# Minibinder variants against Borreliaceae factor H binding protein

Target, factor H binding protein (possibly a single domain): MKRKCLLTIILLSLVSCGLSSKNKNSETSLLNIETNLLNTLDDNQKQALITFKDLLQDKKHLSILEKQQKSILEDLKANQKNYNLQDKLKKTLNSEYDKNQLNKLFDELGNIKTKQFLQQLHIILQSIKDGKPTNFASSNFNNLNQTLEQKKEQALKYIKDELYTDYYLYINGIQDANYFFERIMSLLES

Starting minibinder, 66 residues: LRERLQRLKDEKRSVSDQTNAAADAFDAAGGGEGIAIDARIVSLLSEFFDIHKNIDRAEEAIAAQQ

Predicted structure:
Amino acid sequence: MKRKCLLTIILLSLVSCGLSSKNKNSETSLLNIETNLLNTLDDNQKQALITFKDLLQDKKHLSILEKQQKSILEDLKANQKNYNLQDKLKKTLNSEYDKNQLNKLFDELGNIKTKQFLQQLHIILQSIKDGKPTNFASSNFNNLNQTLEQKKEQALKYIKDELYTDYYLYINGIQDANYFFERIMSLLES
Amino acid sequence: LRERLQRLKDEKRSVSDQTNAAADAFDAAGGGEGIAIDARIVSLLSEFFDIHKNIDRAEEAIAAQQ
């Protein structure tokens, strides 16, 4: 069963690489997701998926993660005996965004948890847009002098930073798919 | 807020020291040959990313108040 999931991920990755010849199929970002998953998503979950994929390609958030990676690698450079750790981080953290890694995450979660994650993301994003009070689990450092629109923008930035970081911890092999899922599900458990 | 930021910086130093110590212990045990990263080191790296993120947020919040 797990071996069949691994073979499926590898096959989908190869197909995506073979289709990277600037074909028009890559214009619809949903084509690189397994058909069974796409058929089970409602419109809200599809919109959340599009938002999440757009976040992962946003160079602003990538720049923030790169600064954190650099600081971590500098701390590890002071301890040259940890070569194996530095080599693993260097390989993984140098990877560009790969939509096949997103498909691997969803395959490891399975369709039920993937739908729950996308539904949760939709609820969070909608609550922010509606200006509803959201009690995020992490510390809230919002400035009391902000307008409503500034508070919405900061809450949106907070959620995007959490998603981006947790996804990249997953693809770097630091945390597994279930950790990613539980982190995001706990954000709404206010 | 500034008190919170100082606690985060102290936690960052502590996590960094623990990560380096765990990496030294891993290397001393002969764990250099394609062996998976020690689960302790993985957990510490996850904390390290979270602390950096929260430090950035605290600094942004302080700057926005001024």

The site was largely helical. It took in the target's stretch from Leu65 to Leu89, including a loop around Asn82, a second stretch from Lys157 to Arg183, and a loop bearing Phe141. All structures and outcomes here came from computation, and none was measured in an experiment. Each round was compared with the reference, meaning the best design up to that point, and mutations were carried forward only where stated.

## The binder's two helices

In round 1, p.Asp56Glu + p.Arg57Met came out behind the starting design in the prediction. The pair lengthened an acid and removed a positive charge on helix 2. Neither design could be placed reliably on the target, so contacts offered no explanation.

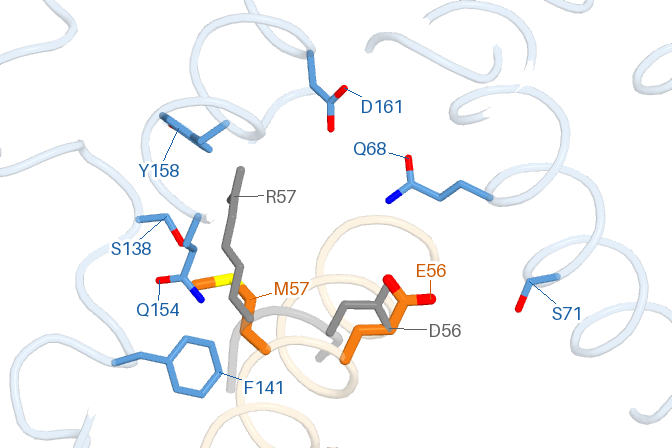
Binder p.Asp56Glu + p.Arg57Met, with old side chains in gray, new ones in orange, and target residues including Gln68, Phe141 and Tyr158 in blue. Each close-up shows one of several predicted models, with close polar atoms joined by dashes; some don't hold up in repeat predictions, and the text doesn't count them.

Round 2, p.Asn20Leu + p.Arg57Ser, was inferior by the score. An amide on helix 1 became hydrophobic and the arginine became small and neutral, again with no dependable model to interpret.

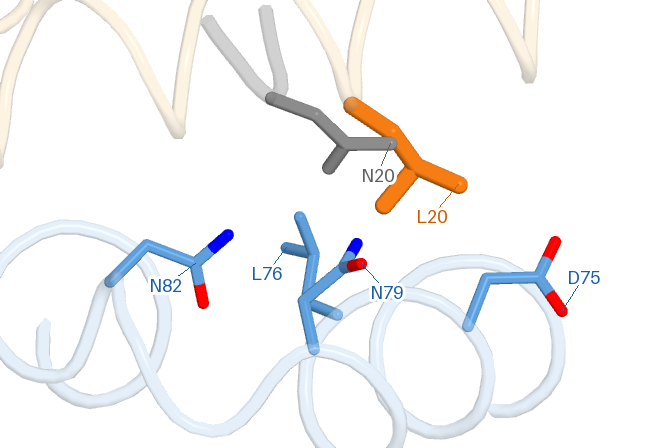
Binder p.Asn20Leu with target Asp75, Leu76, Asn79 and Asn82.

With p.Arg4Leu in round 3, predicted binding was stronger, and this variant became the reference. The binder now took a defined position, with Leu4 of helix 1 against target Phe141. Leucine probably suited that aromatic ring better than a flexible, charged arginine did.

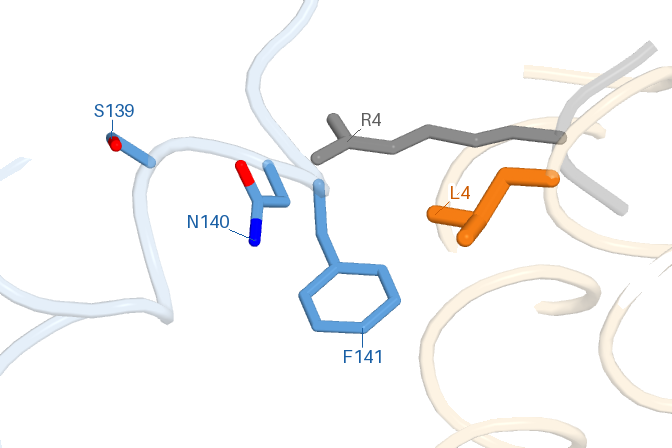
Binder p.Arg4Leu with target Ser139, Asn140 and Phe141.

## The hydrophobic pocket and its surroundings

Round 4 brought p.Asp24Tyr + p.Phe49Ile, which was predicted to be damaging. Binder Asp24 had lacked a steady partner, whereas Phe49 on helix 2 had nestled among target Leu65, Gln68, Gln69, Ile72, Leu89 and Leu169. The variant's placement was uncertain, perhaps because the shorter, branched isoleucine underfilled this pocket.

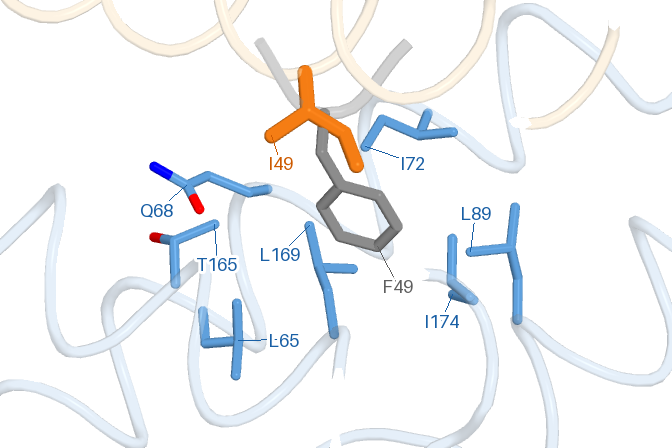
Binder p.Phe49Ile with target Leu65, Ile72, Leu89 and Leu169.

In round 5, p.Ser46Trp + p.Asn54Ile came out far behind in the prediction. On helix 2, Ser46 had hydrogen-bonded to target Gln175, and Asn54 had rested against target Phe141. No reliable complex emerged. Tryptophan may have been too bulky, although either mutation could have been responsible.

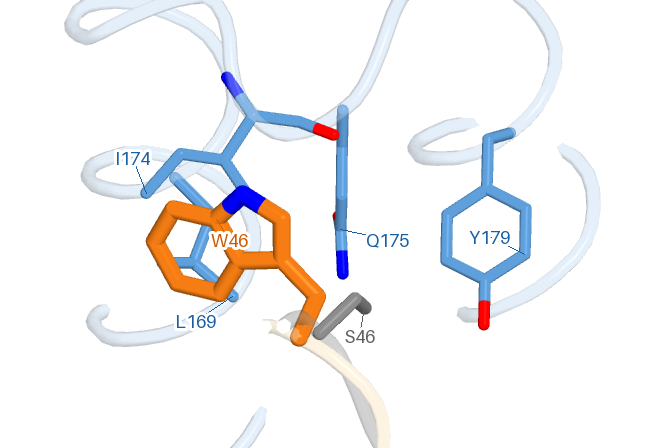
Binder p.Ser46Trp, overlaid on the reference pose, with target Leu169, Ile174, Gln175 and Tyr179.

For p.Asn20Gly + p.Asn54His, in round 6, predicted binding was weaker. Binder Asn20 had only grazed target Leu76 and Asn79, but glycine might have loosened helix 1, while histidine enlarged the side chain facing target Phe141. The model was too uncertain to separate these possibilities.

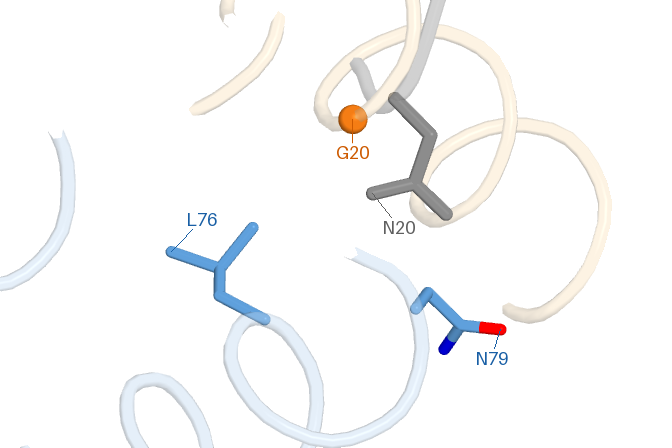
Binder p.Asn20Gly with target Leu76 and Asn79.

Round 7, p.Asp38Glu + p.Lys53Phe, was far inferior by the score. Both helix 2 residues had formed salt bridges, Asp38 with target Lys88 and Lys53 with target Glu162, and the variant found no clear position. Glutamate preserved its site's charge and phenylalanine did not, making the lysine the likelier loss.

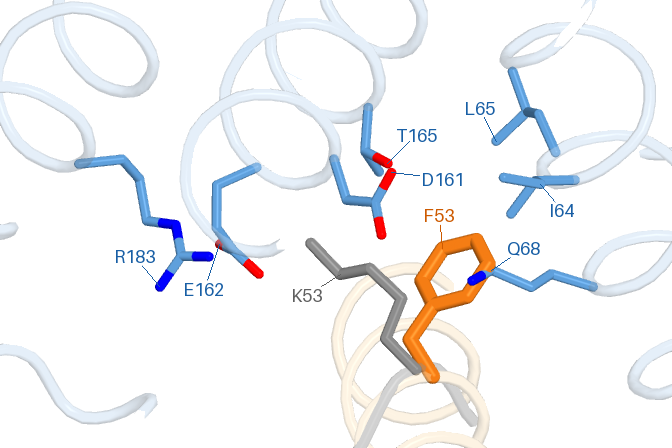
Binder p.Lys53Phe, overlaid on the reference pose, with target Glu162, Thr165 and Arg183.

The pair p.Leu1Thr + p.Phe49Met weakened predicted binding in round 8 and left the binder's placement unresolved. Leu1, at the binder's tip, had merely brushed target Phe141. The cost more plausibly arose in the pocket, where a flexible methionine replaced a broad, rigid ring.

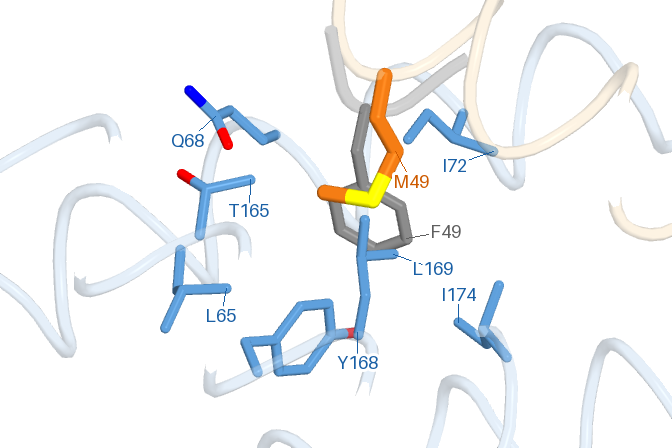
Binder p.Phe49Met with target Leu65, Ile72, Tyr168 and Leu169.

## The surface around target Asp75 and Leu76

In round 9, p.Ser16Ile + p.Asn54Ile was predicted to be highly damaging. Ser16 on helix 1 had made only glancing contact with target Leu76 and Asn79. No trustworthy complex was obtained, but the parallel with round 5 suggested that isoleucine was a poor substitute for Asn54 beside target Phe141.

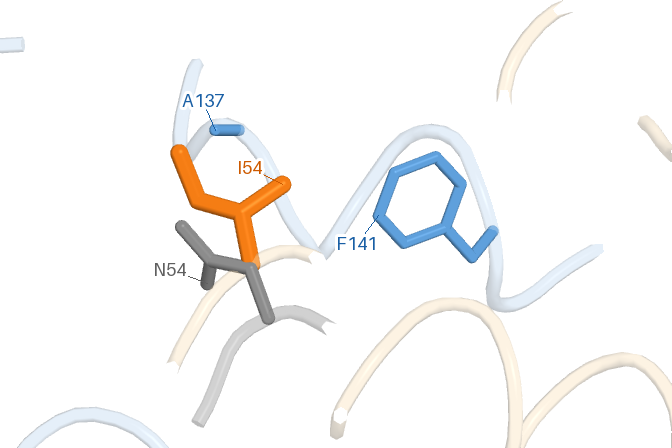
Binder p.Asn54Ile with target Ala137 and Phe141.

Round 10 combined p.Lys12His + p.Asn20Tyr, and predicted binding was much weaker. Lys12 on helix 1 had formed a salt bridge with target Asp75, which a shorter, mostly neutral histidine would struggle to keep. Tyrosine may also have crowded target Leu76, though the variant could not be positioned with confidence.

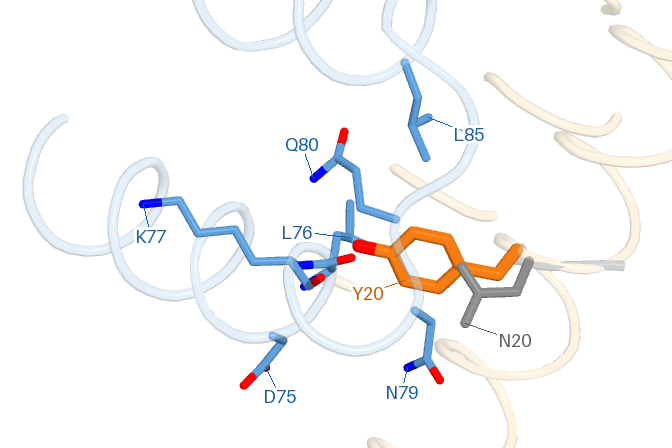
Binder p.Asn20Tyr, overlaid on the reference pose, with target Asp75, Leu76, Lys77 and Asn79.

In round 11, p.Ala23Leu + p.Phe48Leu came out ahead in the prediction, and both mutations joined Leu4 in the reference. On helix 1, Ala23 had touched target Asn82, whereas Leu23 reached the hydrophobic Leu85. On helix 2, Leu48 kept the phenylalanine's contacts with target Ile72 and Leu76. Elsewhere, the binder's Gly32 backbone gained a hydrogen bond to target Asn84, and binder Ala61 parted from target Phe141. Better nonpolar packing was a plausible cause, but neither leucine was tested alone.

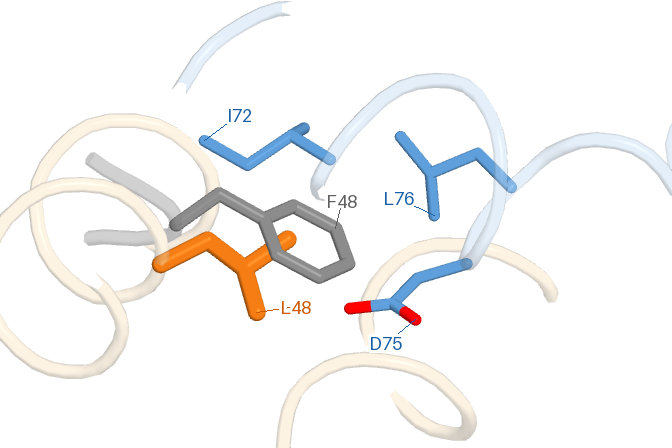
Binder p.Phe48Leu with target Ile72, Asp75 and Leu76.

## The polar rim and the pocket within it

Round 12 introduced p.Lys53Glu, which was predicted to be severely damaging. Binder Lys53 had lain against target Gln68 and paired with Glu162, despite the target's like-charged Arg183 nearby. With the charge reversed, no convincing complex remained. Repulsion from Glu162 probably outweighed any attraction to Arg183.

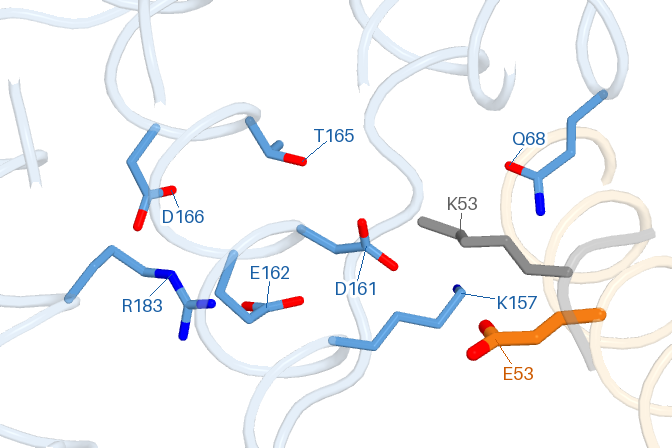
Binder p.Lys53Glu with target Gln68, Asp161, Glu162 and Arg183.

With p.Gly34Arg + p.His52Gln in round 13, predicted binding was much stronger, and both helix 2 mutations entered the reference. Gly34 had had no lasting contact, while Arg34 leaned on target Asn82 and may also have steadied the helix. Gln52 stayed against target Gln68 and Ile72, but hydrogen-bonded to Ser71 where histidine had bonded to Asp75.

Helix 1 gained hydrogen bonds too, from Lys12 to target Ser71 and from Asn20 to the target's Asp75 backbone, and its Leu23 met target Gln80. Losses included the binder's Gly32 hydrogen bond. The benefit could not be assigned to either mutation alone.

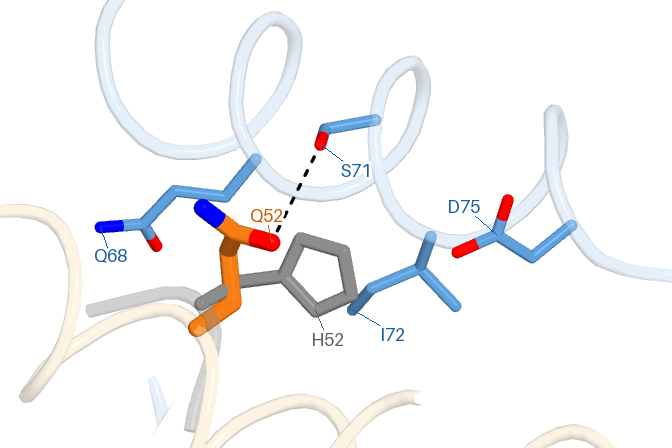
Binder p.His52Gln with target Gln68, Ser71, Ile72 and Asp75.

Round 14, p.Lys12His + p.Asn54Ile, fell far behind in the prediction. Binder His12 only skimmed target Ile72 and Asp75, giving up the lysine's salt bridge and hydrogen bond, and Ile54 did not hold the contact with target Phe141. The binder shifted, and its Phe49 lost touch with target Leu65 and Thr165. The two original polar residues may therefore have helped to set its position.

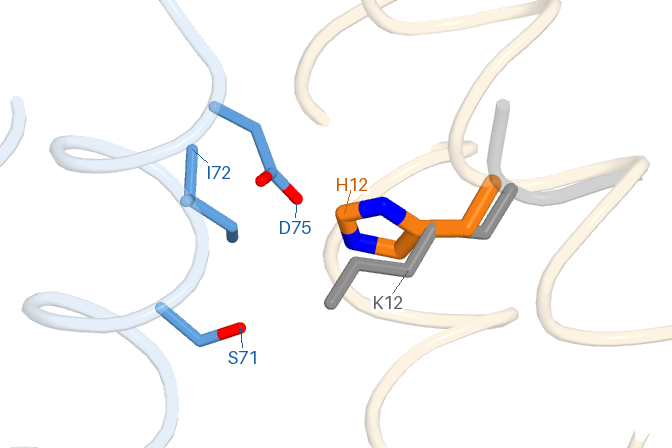
Binder p.Lys12His with target Ser71, Ile72 and Asp75.

In round 15, p.Phe49Thr was inferior by the score. The ring had contacted target Leu65, Gln69, Ile72, Leu89, Thr165, Tyr168 and Leu169, of which threonine reached only Leu169. Binder Leu45 picked up target Leu89, but this apparently did not compensate for a small, polar side chain in a largely hydrophobic pocket.

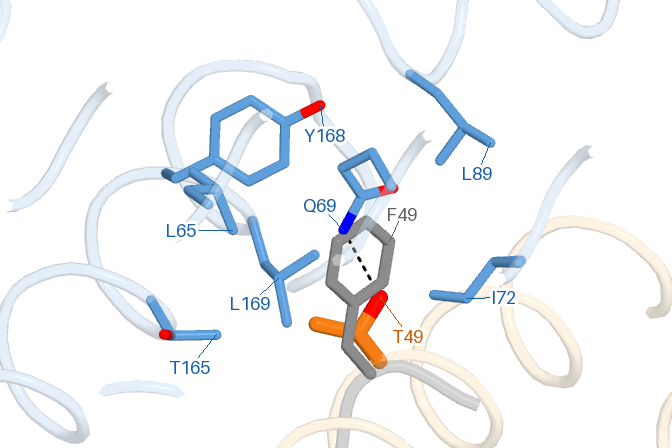
Binder p.Phe49Thr with target Leu65, Ile72, Leu89, Tyr168 and Leu169.

For p.Lys12Asn + p.Thr19His, in round 16, predicted binding was far weaker. On helix 1, Lys12 had engaged target Ser71 and Asp75, and Thr19 had sat against target Leu76. The variant had no reliable placement. Asparagine's lack of charge and reach could explain this, as could histidine's extra bulk.

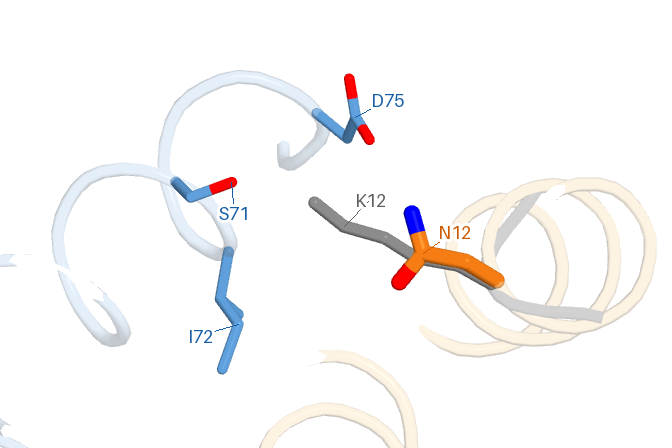
Binder p.Lys12Asn, overlaid on the reference pose, with target Ser71, Ile72 and Asp75.

Round 17, p.Asp24Ala + p.Lys53His, came out behind in the prediction. Binder Asp24 had by then acquired a salt bridge to target Lys77, which alanine removed. His53 touched target Asp161 and Glu162, but offered Glu162 a hydrogen bond in place of a salt bridge. The bridge from binder Asp38 to target Lys88 also disappeared, so reduced charge pairing was a likely cause.

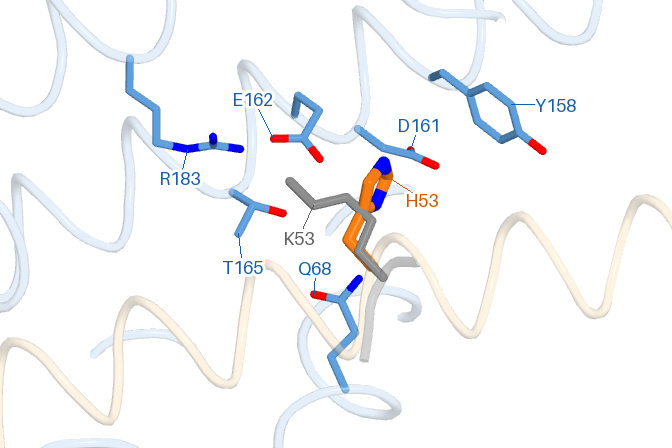
Binder p.Lys53His with target Asp161, Glu162, Thr165 and Arg183.

## The whole interface

The best design was the reference from round 13, carrying p.Arg4Leu + p.Ala23Leu + p.Gly34Arg + p.Phe48Leu + p.His52Gln. It was far superior to the start by the score, and its interface was modelled with confidence.

Final sequence: LRELLQRLKDEKRSVSDQTNAALDAFDAAGGGERIAIDARIVSLLSELFDIQKNIDRAEEAIAAQQ

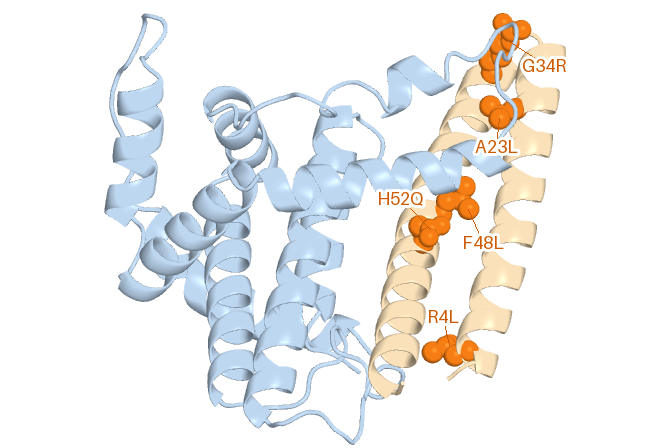
The final complex, with the target in pale blue, the binder in pale orange, and side chains that differ from the start as orange spheres.

The predictions favored a binder with a hydrophobic center. Phe49 filled the pocket around target Leu65, Ile72 and Leu169, with Leu48 alongside on target Ile72 and Leu76, while Leu4 gave target Phe141 a nonpolar partner. Around this center they favored complementary charges: lysines at binder positions 12 and 53 for target Asp75 and Glu162, and aspartates at 24 and 38 for target Lys77 and Lys88. The preferred design also had amides at 20, 52 and 54, and longer side chains, Leu23 and Arg34, reaching the target loop around Asn82.

Only binder positions 4, 49 and 53 were changed in isolation, so the clearest things to avoid were arginine at 4, a small polar residue at 49 and an acid at 53. Paired mutations also argued, less directly, against isoleucine or methionine at 49, isoleucine or histidine at 54, and losing the positive charge at 12 or 53.